Side-chain replacements in a minibinder directed at Dscam2

The target was the Down syndrome cell adhesion molecule-like protein Dscam2 from Paraneoptera, possibly a single domain of it: MCAGASYDSQGPTFTVEPPPRVDLTNEGGAGVECSGRGNPAPRVEWHQGGGLGGLGQGEAGAGVRTVPGVRHLLDNGSLVFPPFQAAAFRQDIHWGVYRCVLSNSVGVVVSRDVAVRAGELPKAQGDMS

The starting design was a 63-residue minibinder: HINIMTKKERFERYGVKASEVDRVEEEEVEDKNGKPWTFASVYKKGSEEPIRMLFRPNLKIVN

Predicted starting complex, target first:
Amino acid sequence: MCAGASYDSQGPTFTVEPPPRVDLTNEGGAGVECSGRGNPAPRVEWHQGGGLGGLGQGEAGAGVRTVPGVRHLLDNGSLVFPPFQAAAFRQDIHWGVYRCVLSNSVGVVVSRDVAVRAGELPKAQGDMS
Amino acid sequence: HINIMTKKERFERYGVKASEVDRVEEEEVEDKNGKPWTFASVYKKGSEEPIRMLFRPNLKIVN
């Protein structure tokens, strides 16, 4: 067992807190890292939220889920938006505010808001193929 | 048993020493089931960005 006082449990802290803004394009996608430490090791969840209500939903399994080919939650806690064809743009996924949430039995911490935005893509007027 | 926690111990649960804290901004929020939480923005000395903690109010906090 570990030595030291109060060594049994500790609430989460961020090792890598996500940036306040992530720009993506359909051609390049993007990845967002989030990680932390604690005892027990914290779970990493991502929440997509308008307002404070999303934070209070923090029961197990309440975070965003992988949508194959569109948004992937990796085992290491990263949220990845793979490249996609322009017609596959999902405004409910590729444009919004996300938050990384670390939780364990001791407590919960929440990252800064992460504005994920598909940049305005150049569009030719009229016929584009 | 009653869980008694000082303000200092509240931060130390997260590895933050009370001596490192500049200020705390708290607000009460509700989850989707109507259960209350305290959302605390804890600003450390020399830091412009807070640590954002969520607490359930069922812990007794003593000064």
């Amino acid at each position: 067992m570990c030595a030291g006082a109060s060594y049994d449990s500790q609430g989460p802290t961020f090792t890598v807190e996500p940036p306040p803004r992530v720009d993506l394009t359909n051609e390049g996608g993007a990845g967002v890292e989030c990680s932390g430490r604690g005892n027990p090791a914290p779970r990493v969840e991502w929440h997509q939220g308008g307002g404070l209500g999303g934070l209070g939903q923090g029961e197990a399994g309440a975070g965003v889920r992988t949508v194959p080919g569109v948004r992937h939650l990796l085992d290491n806690g990263s949220l990845v938006f793979p490249p996609f064809q322009a017609a596959a743009f999902r405004q409910d996924i590729h444009w919004g505010v996300y938050r990384c949430v670390l939780s364990n039995s001791v407590g919960v911490v929440v990252s800064r808001d992460v504005a994920v935005r598909a940049g305005e893509l150049p569009k030719a007027q009229g016929d584009m193929s | 048993h009653i869980n008694i926690m000082t303000k200092k111990e509240r931060f130390e649960r997260y590895g933050v020493k009370a001596s490192e804290v500049d200020r705390v901004e708290e607000e009460e929020v509700e989850d989707k089931n109507g259960k209350p939480w305290t959302f605390a923005s804890v600003y450390k000395k020399g830091s412009e960005e807070p640590i954002r903690m969520l607490f359930r109010p069922n812990l007794k906090i003593v000064n």

The site centred on a target strand running from G107 to V110, which offered backbone hydrogen bonds and nonpolar valines. Around it lay the target's Q10 to T13 stretch, the charged E17, R99 and R112, and a helical segment bearing L52 and L55.

All structures and effects described here are computed predictions, plausible but untested by experiment. Each design was made from, and compared with, the best one so far, called the reference. Residues belong to the binder unless assigned to the target.

1. In G15F+E30K+D31K, the original residues had only grazed target Q10, G53 and Q57, respectively. In short, binding was predicted to be far worse. No reliable complex emerged, which such faint contacts did not explain. Losing a flexible loop glycine or reversing two adjacent charges may have disturbed the binder itself.

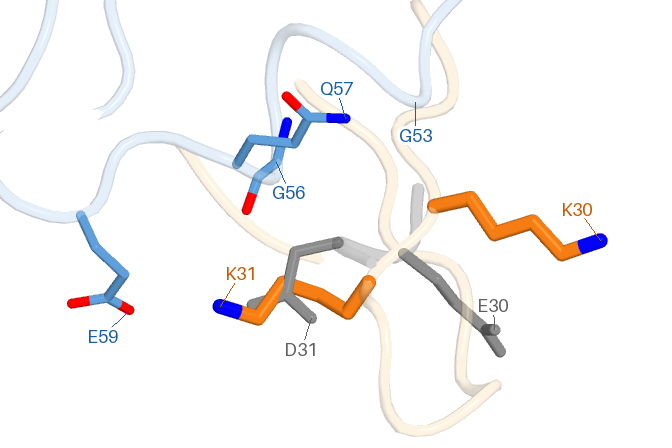
E30K and D31K, overlaid on the earlier pose near target G53, G56, Q57 and E59, with old side chains gray, new ones orange and target residues blue. The close-ups each come from a single predicted structure, whose polar contacts are dashed; the text goes by what most predictions agree on, which may be fewer bonds.

2. Before E30L+E49H+L54F, E30 brushed target G53, and E49 formed a salt bridge with target R112 while lying near the like-charged target E17. L54 hydrogen-bonded to target V108, backbone to backbone, and rested against target V108 and V110. The variant showed far poorer predicted binding and could not be placed with confidence. A lost charge pair or a ring crowding the valines could have been responsible.

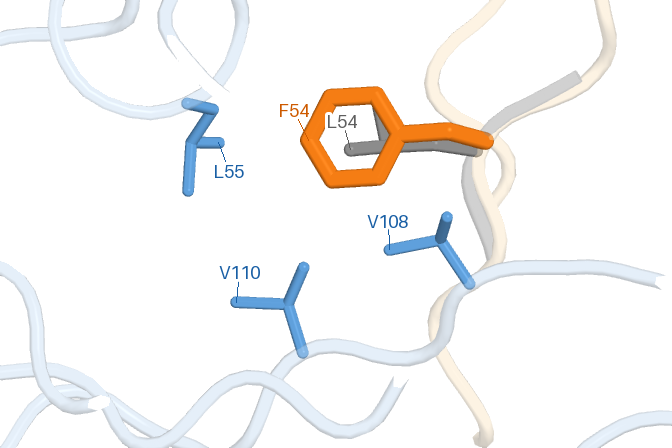
L54F, overlaid on the earlier pose beside target L55, V108 and V110.

3. F39L+R52W altered two neighbours of target V110. F39 lay against it, while R52 bonded to its backbone, stretched along target V110 to R112 and formed a salt bridge with target E17. With both installed, the binder was predicted to be much inferior, and its position was uncertain. Tryptophan cannot pair with glutamate as arginine does, a plausible cause, although the replacements were not separated.

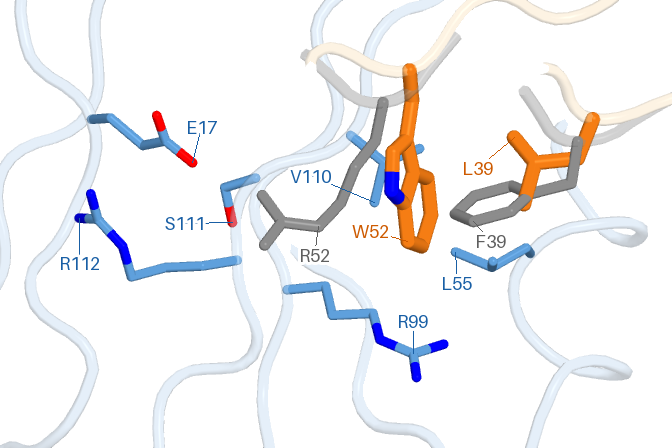
R52W and F39L, overlaid on the earlier pose near target E17, V110 and R112.

4. In R13H+K32R+L54A, R13 had shared a backbone hydrogen bond with target G11, K32 had touched target Q57, and L54 had covered target V108 and V110. These replacements greatly weakened predicted affinity, leaving no dependable binding arrangement. Alanine was perhaps too small to cover the valines, though the other two may have contributed.

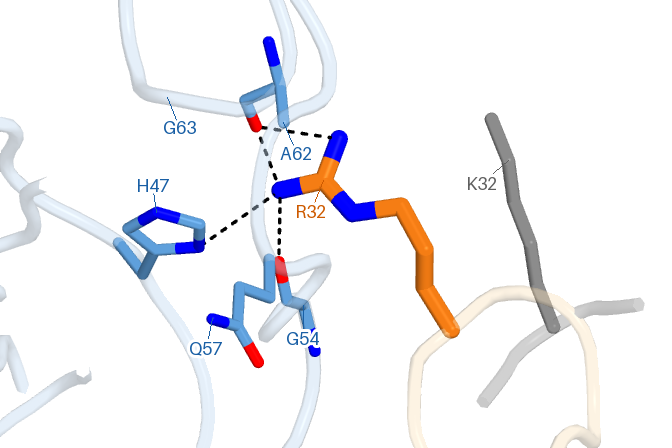
K32R with target H47, G54 and Q57.

5. D31E+F39L replaced an aspartate that skimmed target Q57 and the phenylalanine against target V110. Once these were made, the binder was expected to grip more tightly, and it became the reference. The longer E31 reached target G53, whereas L39 kept only marginal contact with target V110. Either the added reach or a better fit of the smaller leucine could have helped.

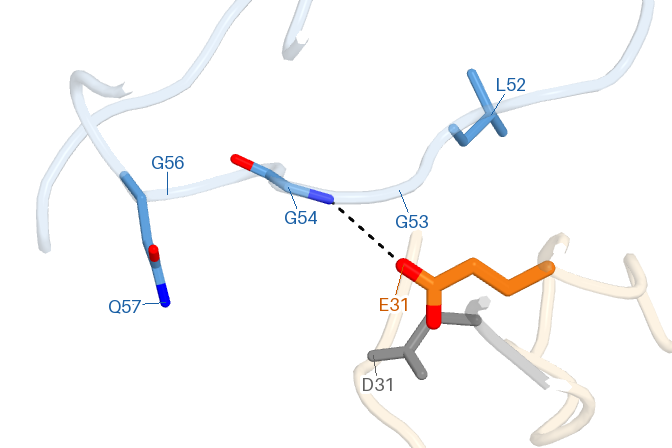
D31E with target L52, G53 and Q57.

6. E31D+M53I reversed the replacement that had reached target G53 and exchanged a methionine at the fringe of target V108 and V109. The result was likely better binding, and both were carried forward. D31 now met target L55, I53 remained peripheral, and Y14 lost a hydrogen bond to the backbone of target V108. The contacts offered little explanation, but β-branched isoleucine suits strands and may have steadied the one facing the target.

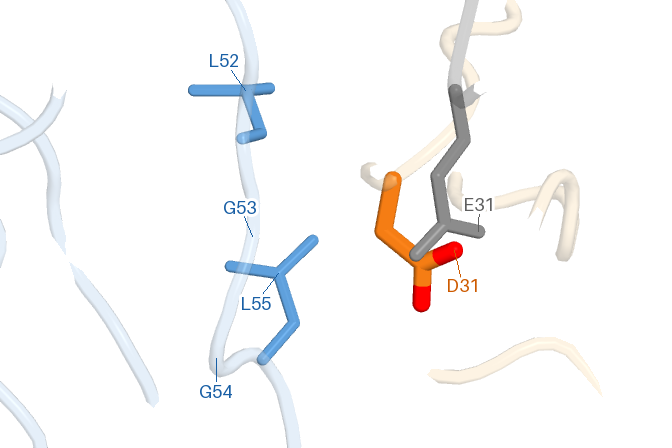
E31D with target L52, G53 and L55.

7. In R13L+V29F+P57S, R13 had bonded to target G11 and leaned on target V106, V29 had touched target L52, and P57 had no lasting contact. The variant showed essentially unchanged predicted binding, so the reference stood. L13 preserved both contacts, F29 extended to target L55, and Y14 regained its hydrogen bond. E27 and K32 also gained contacts, while L54 lost one with target L55. Additional contacts alone evidently did not ensure improvement.

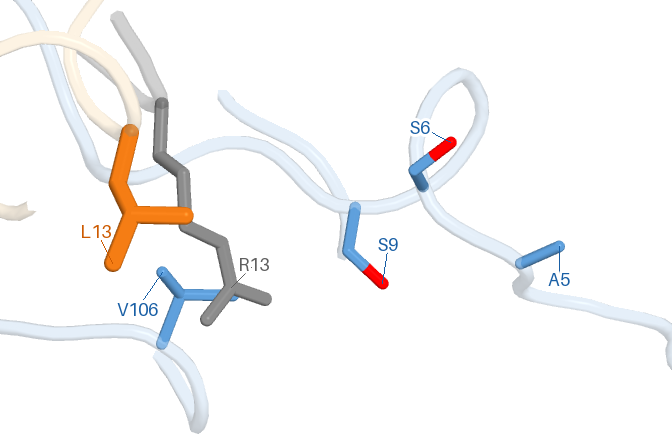
R13L with target A5, S6, S9 and V106.

8. E12K+Y14L changed a glutamate at the edge of target Q10 and a tyrosine nestled among target G11, P12, G107 and V109. With these installed, the binder was modelled as far inferior, without a credible placement. Glycines leave backbone exposed for a flat ring to lie on, and leucine probably could not fill that role. The charge reversal remained a possible contributor.

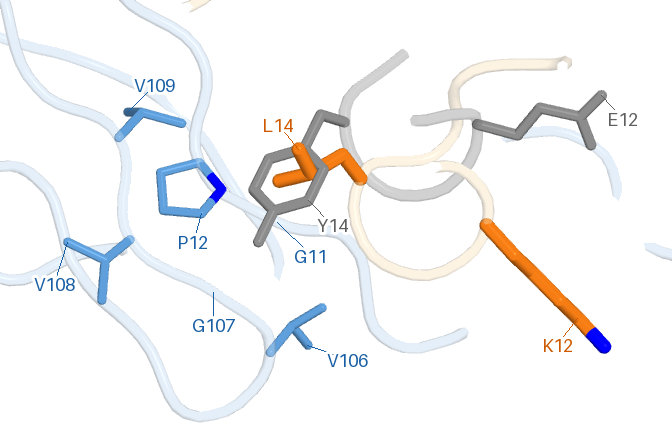
Y14L and E12K with target G11, P12, G107 and V109.

9. Before R13L+L39A, R13 contacted target G11 and V106, and L39 had no persistent target partner. The pair sharply lowered predicted affinity, and no trustworthy complex was obtained. Because R13L had been tolerated in design 7, suspicion fell on L39A. A sizeable nonpolar residue there may support the binder's sheet even when it makes little contact with the target.

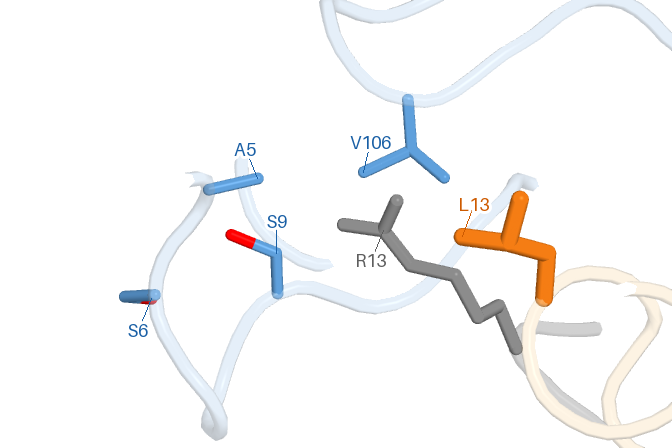
R13L, overlaid on the earlier pose near target S9 and V106.

10. Of the residues replaced in V16I+V29F+R56P, only V29 had a steady partner, target L52. Once the three were made, a tighter grip was predicted, and this design became the reference. F29 spanned target L52, L55 and G56, although L54 again lost target L55. Nearby, E27 met target L52, D31 met target G56, and K32 gained a backbone hydrogen bond to that glycine. The ring suited the leucine patch, but V29F had brought no net gain in design 7, so V16I or R56P may have helped indirectly.

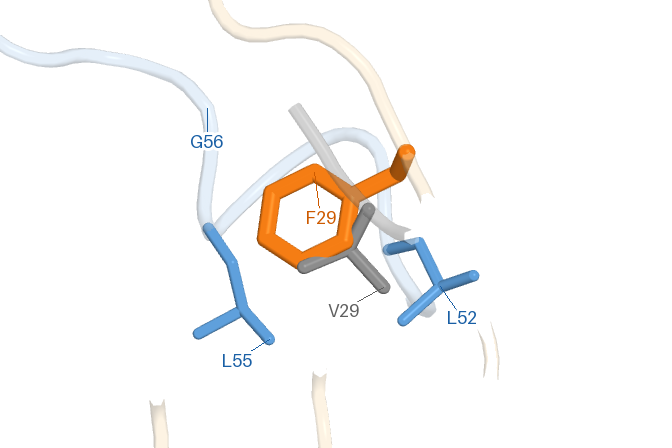
V29F with target L52, L55 and G56.

11. In R13L+K32L+R52Y, R13 had engaged target G11 and V106, K32 had engaged target G56 and Q57, and R52 had paired with target E17 while lying along target V110 to R112. The computed outcome was far worse binding. All three positions kept their backbone bonds and packing, but the salt bridge disappeared. This pointed to the charge of R52, without excluding an effect of K32L.

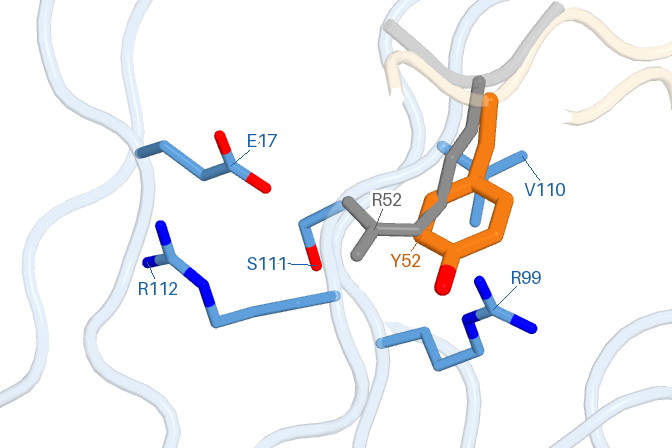
R52Y with target E17, R99, V110 and R112.

12. Y14V+L54I replaced the ring lying on target G11, P12, G107 and V109 and the leucine bonded to target V108. The variant showed much poorer predicted binding. I54 kept the backbone bond and touched target V108 and V110, but V14 merely skimmed its surroundings. D31 lost target G56, and a new hydrogen bond from R13 to target V106 did not compensate. As in design 8, removing the ring was the likeliest cause.

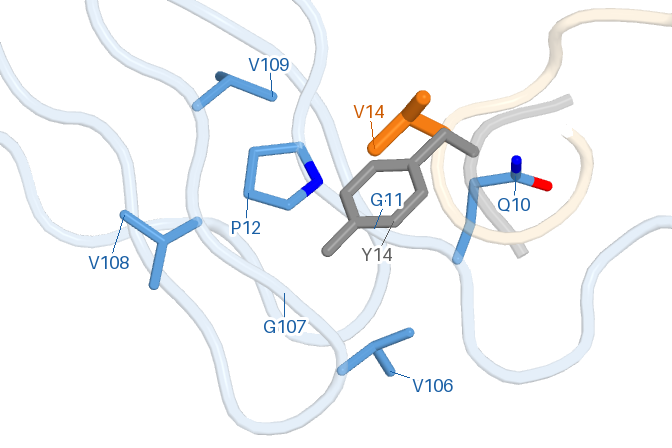
Y14V with target G11, P12, G107 and V109.

13. Before R13D+L39F, R13 contacted target G11 and V106, and L39 now rested on target L52 and L55. With both installed, the binder was predicted to be greatly inferior. D13 kept the same partners and F39 added target V110, while E49 lay close to the like-charged target E17. These contacts did not clearly explain so large a loss. Aspartate favors helices poorly and suits a neighbouring valine badly, and restoring phenylalanine may also have undone a benefit of design 5.

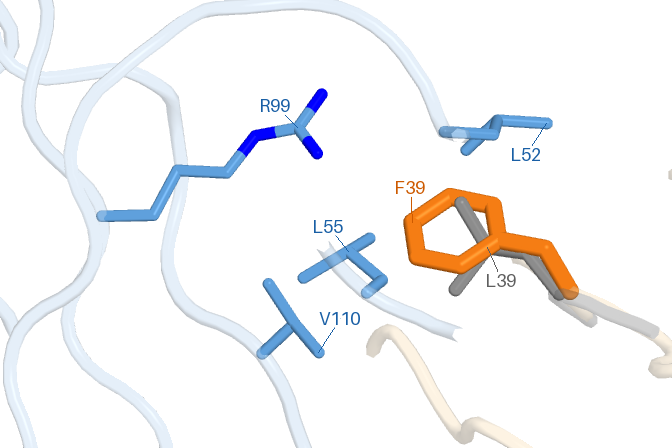
L39F with target L52, L55, R99 and V110.

14. R10F+P57S changed a helix residue and a loop residue, neither in steady contact with the target. The replacements improved predicted affinity and were retained in the reference. Neither new residue gained a partner, and K32 lost its bond to target G56. The interface thus did not account for the gain, which may have arisen within the binder's fold.

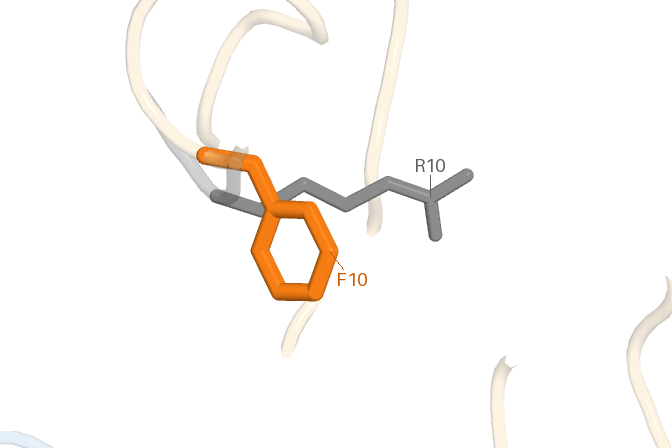
R10F, with no target residue close enough to be drawn.

15. In E28R+R52A, E28 had no regular partner, whereas R52 had paired with target E17 and lined target V110 to R112, despite the nearby positive charge of target R99. Once both were made, the expected grip was far looser, and no convincing complex was found. Alanine offers neither the charge nor the long packing surface of arginine, which probably mattered more than the change at E28.

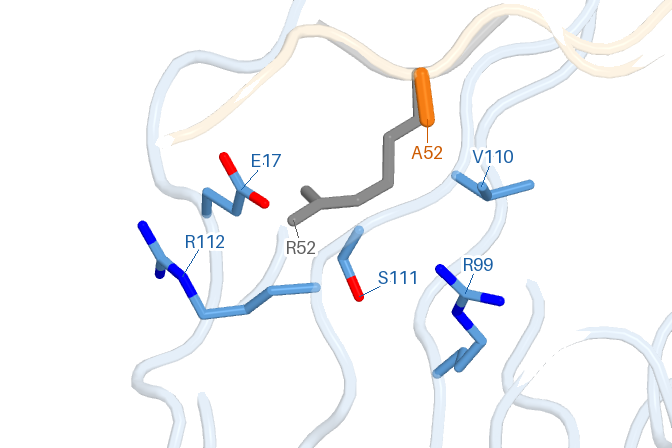
R52A, overlaid on the earlier pose near target E17, R99, V110 and R112.

16. F29W+R52F altered the ring on target L52 and L55 and the arginine paired with target E17. In brief, far worse binding was predicted. W29 covered the same leucines, and F52 retained the backbone bond and packing along target V110 to R112. The salt bridge was gone, as in design 11, and relieving the repulsion from target R99 apparently did not repay its loss.

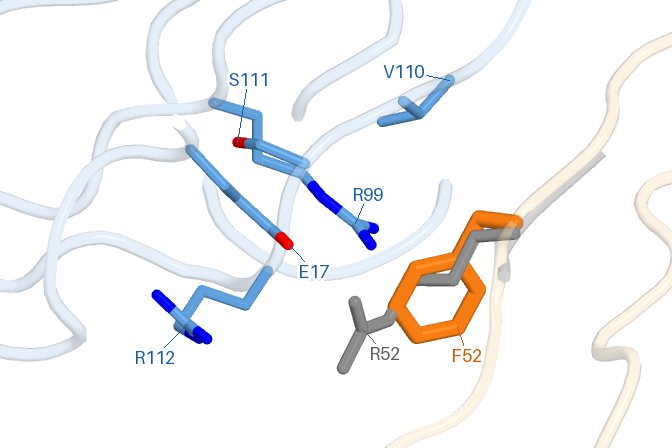
R52F with target E17, R99, V110 and R112.

17. Before R13V+N33I+L54V, R13 contacted target G11 and V106, N33 had no stable partner, and L54 engaged target V108 and V110. The variant showed about the same predicted binding and was not kept. V13 held the backbone bond but lost target V106, V54 preserved its contacts, I33 made none, and K32 regained its bond to target G56. A branched aliphatic residue therefore seemed sufficient at position 54, strengthening the case against Y14V in design 12.

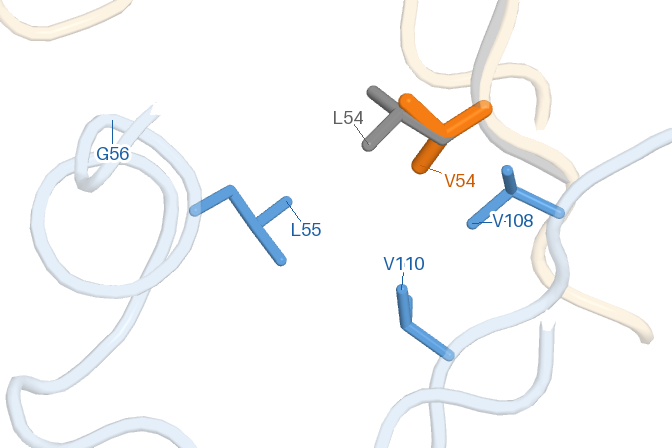
L54V with target L55, V108 and V110.

18. I2E+R13M replaced an isoleucine without steady target contact and the arginine beside target G11 and V106. With these installed, the binder was modelled as roughly equivalent, and the reference was unchanged. E2 found no partner, M13 kept both contacts, and K32 engaged target G56 and Q57. Position 13 appeared not to need a positive charge, consistent with its hydrogen bond coming from the backbone.

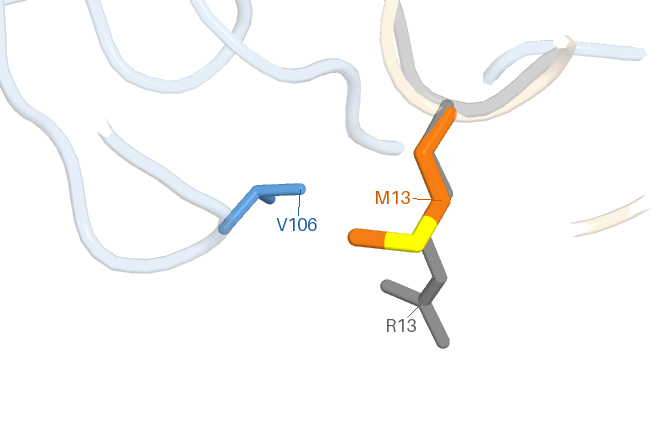
R13M with target V106.

19. In R13L+V42I+I61L, only R13 had touched the target consistently, at G11 and V106. The replacements raised predicted affinity, and the design became the reference. L13 kept both contacts, K32 recovered its bond to target G56, and I42 and L61 stayed off the interface. Leucine suits both a helix and an adjacent valine, but R13L had brought no net gain in design 7, so the two strand replacements may have contributed through the fold.

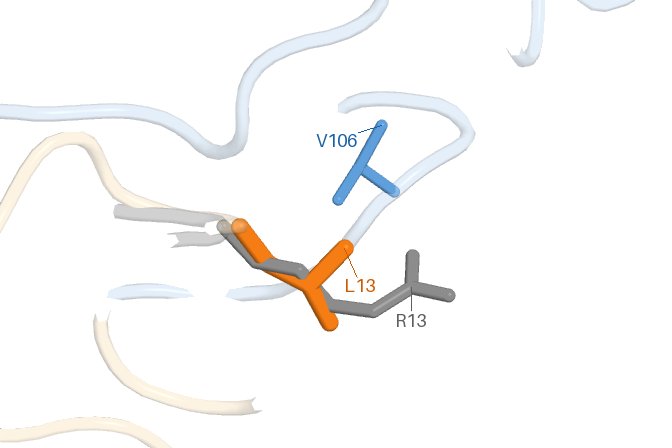
R13L with target V106.

Design 19 was the best overall, with a confidently modelled interface and far better predicted binding than the start. It carried R10F+R13L+V16I+V29F+F39L+V42I+M53I+R56P+P57S+I61L, and its sequence was: HINIMTKKEFFELYGIKASEVDRVEEEEFEDKNGKPWTLASIYKKGSEEPIRILFPSNLKLVN

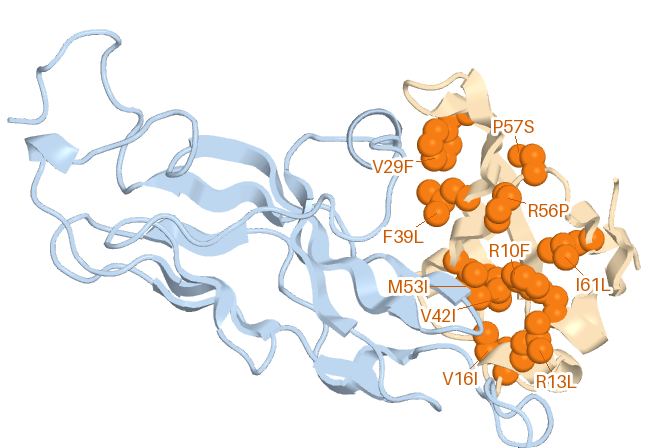
The final complex, with the target pale blue, the binder pale orange and side chains that differ from the start as orange spheres.

The predictions favored a binder strand paired with the target's own, through backbone bonds from position 52 to target V110 and from position 54 to target V108. Position 52 called for arginine, which reached target E17, while E49 paired with target R112. Position 54 suited leucine, or valine, against the target's valines. On the binder's helix, the models favored tyrosine at position 14, lying over target G11, P12, G107 and V109, and accepted leucine, methionine, valine or arginine at position 13. Phenylalanine at 29 and leucine at 39 served the target's L52 and L55 patch, with D31 and K32 meeting target G56.

The predictions argued against an uncharged residue at 52, an aliphatic one at 14, alanine at 39, alanine or phenylalanine at 54, and aspartate at 13. Since replacements were always made in groups, these preferences remained inferences, best supported at positions 52 and 14.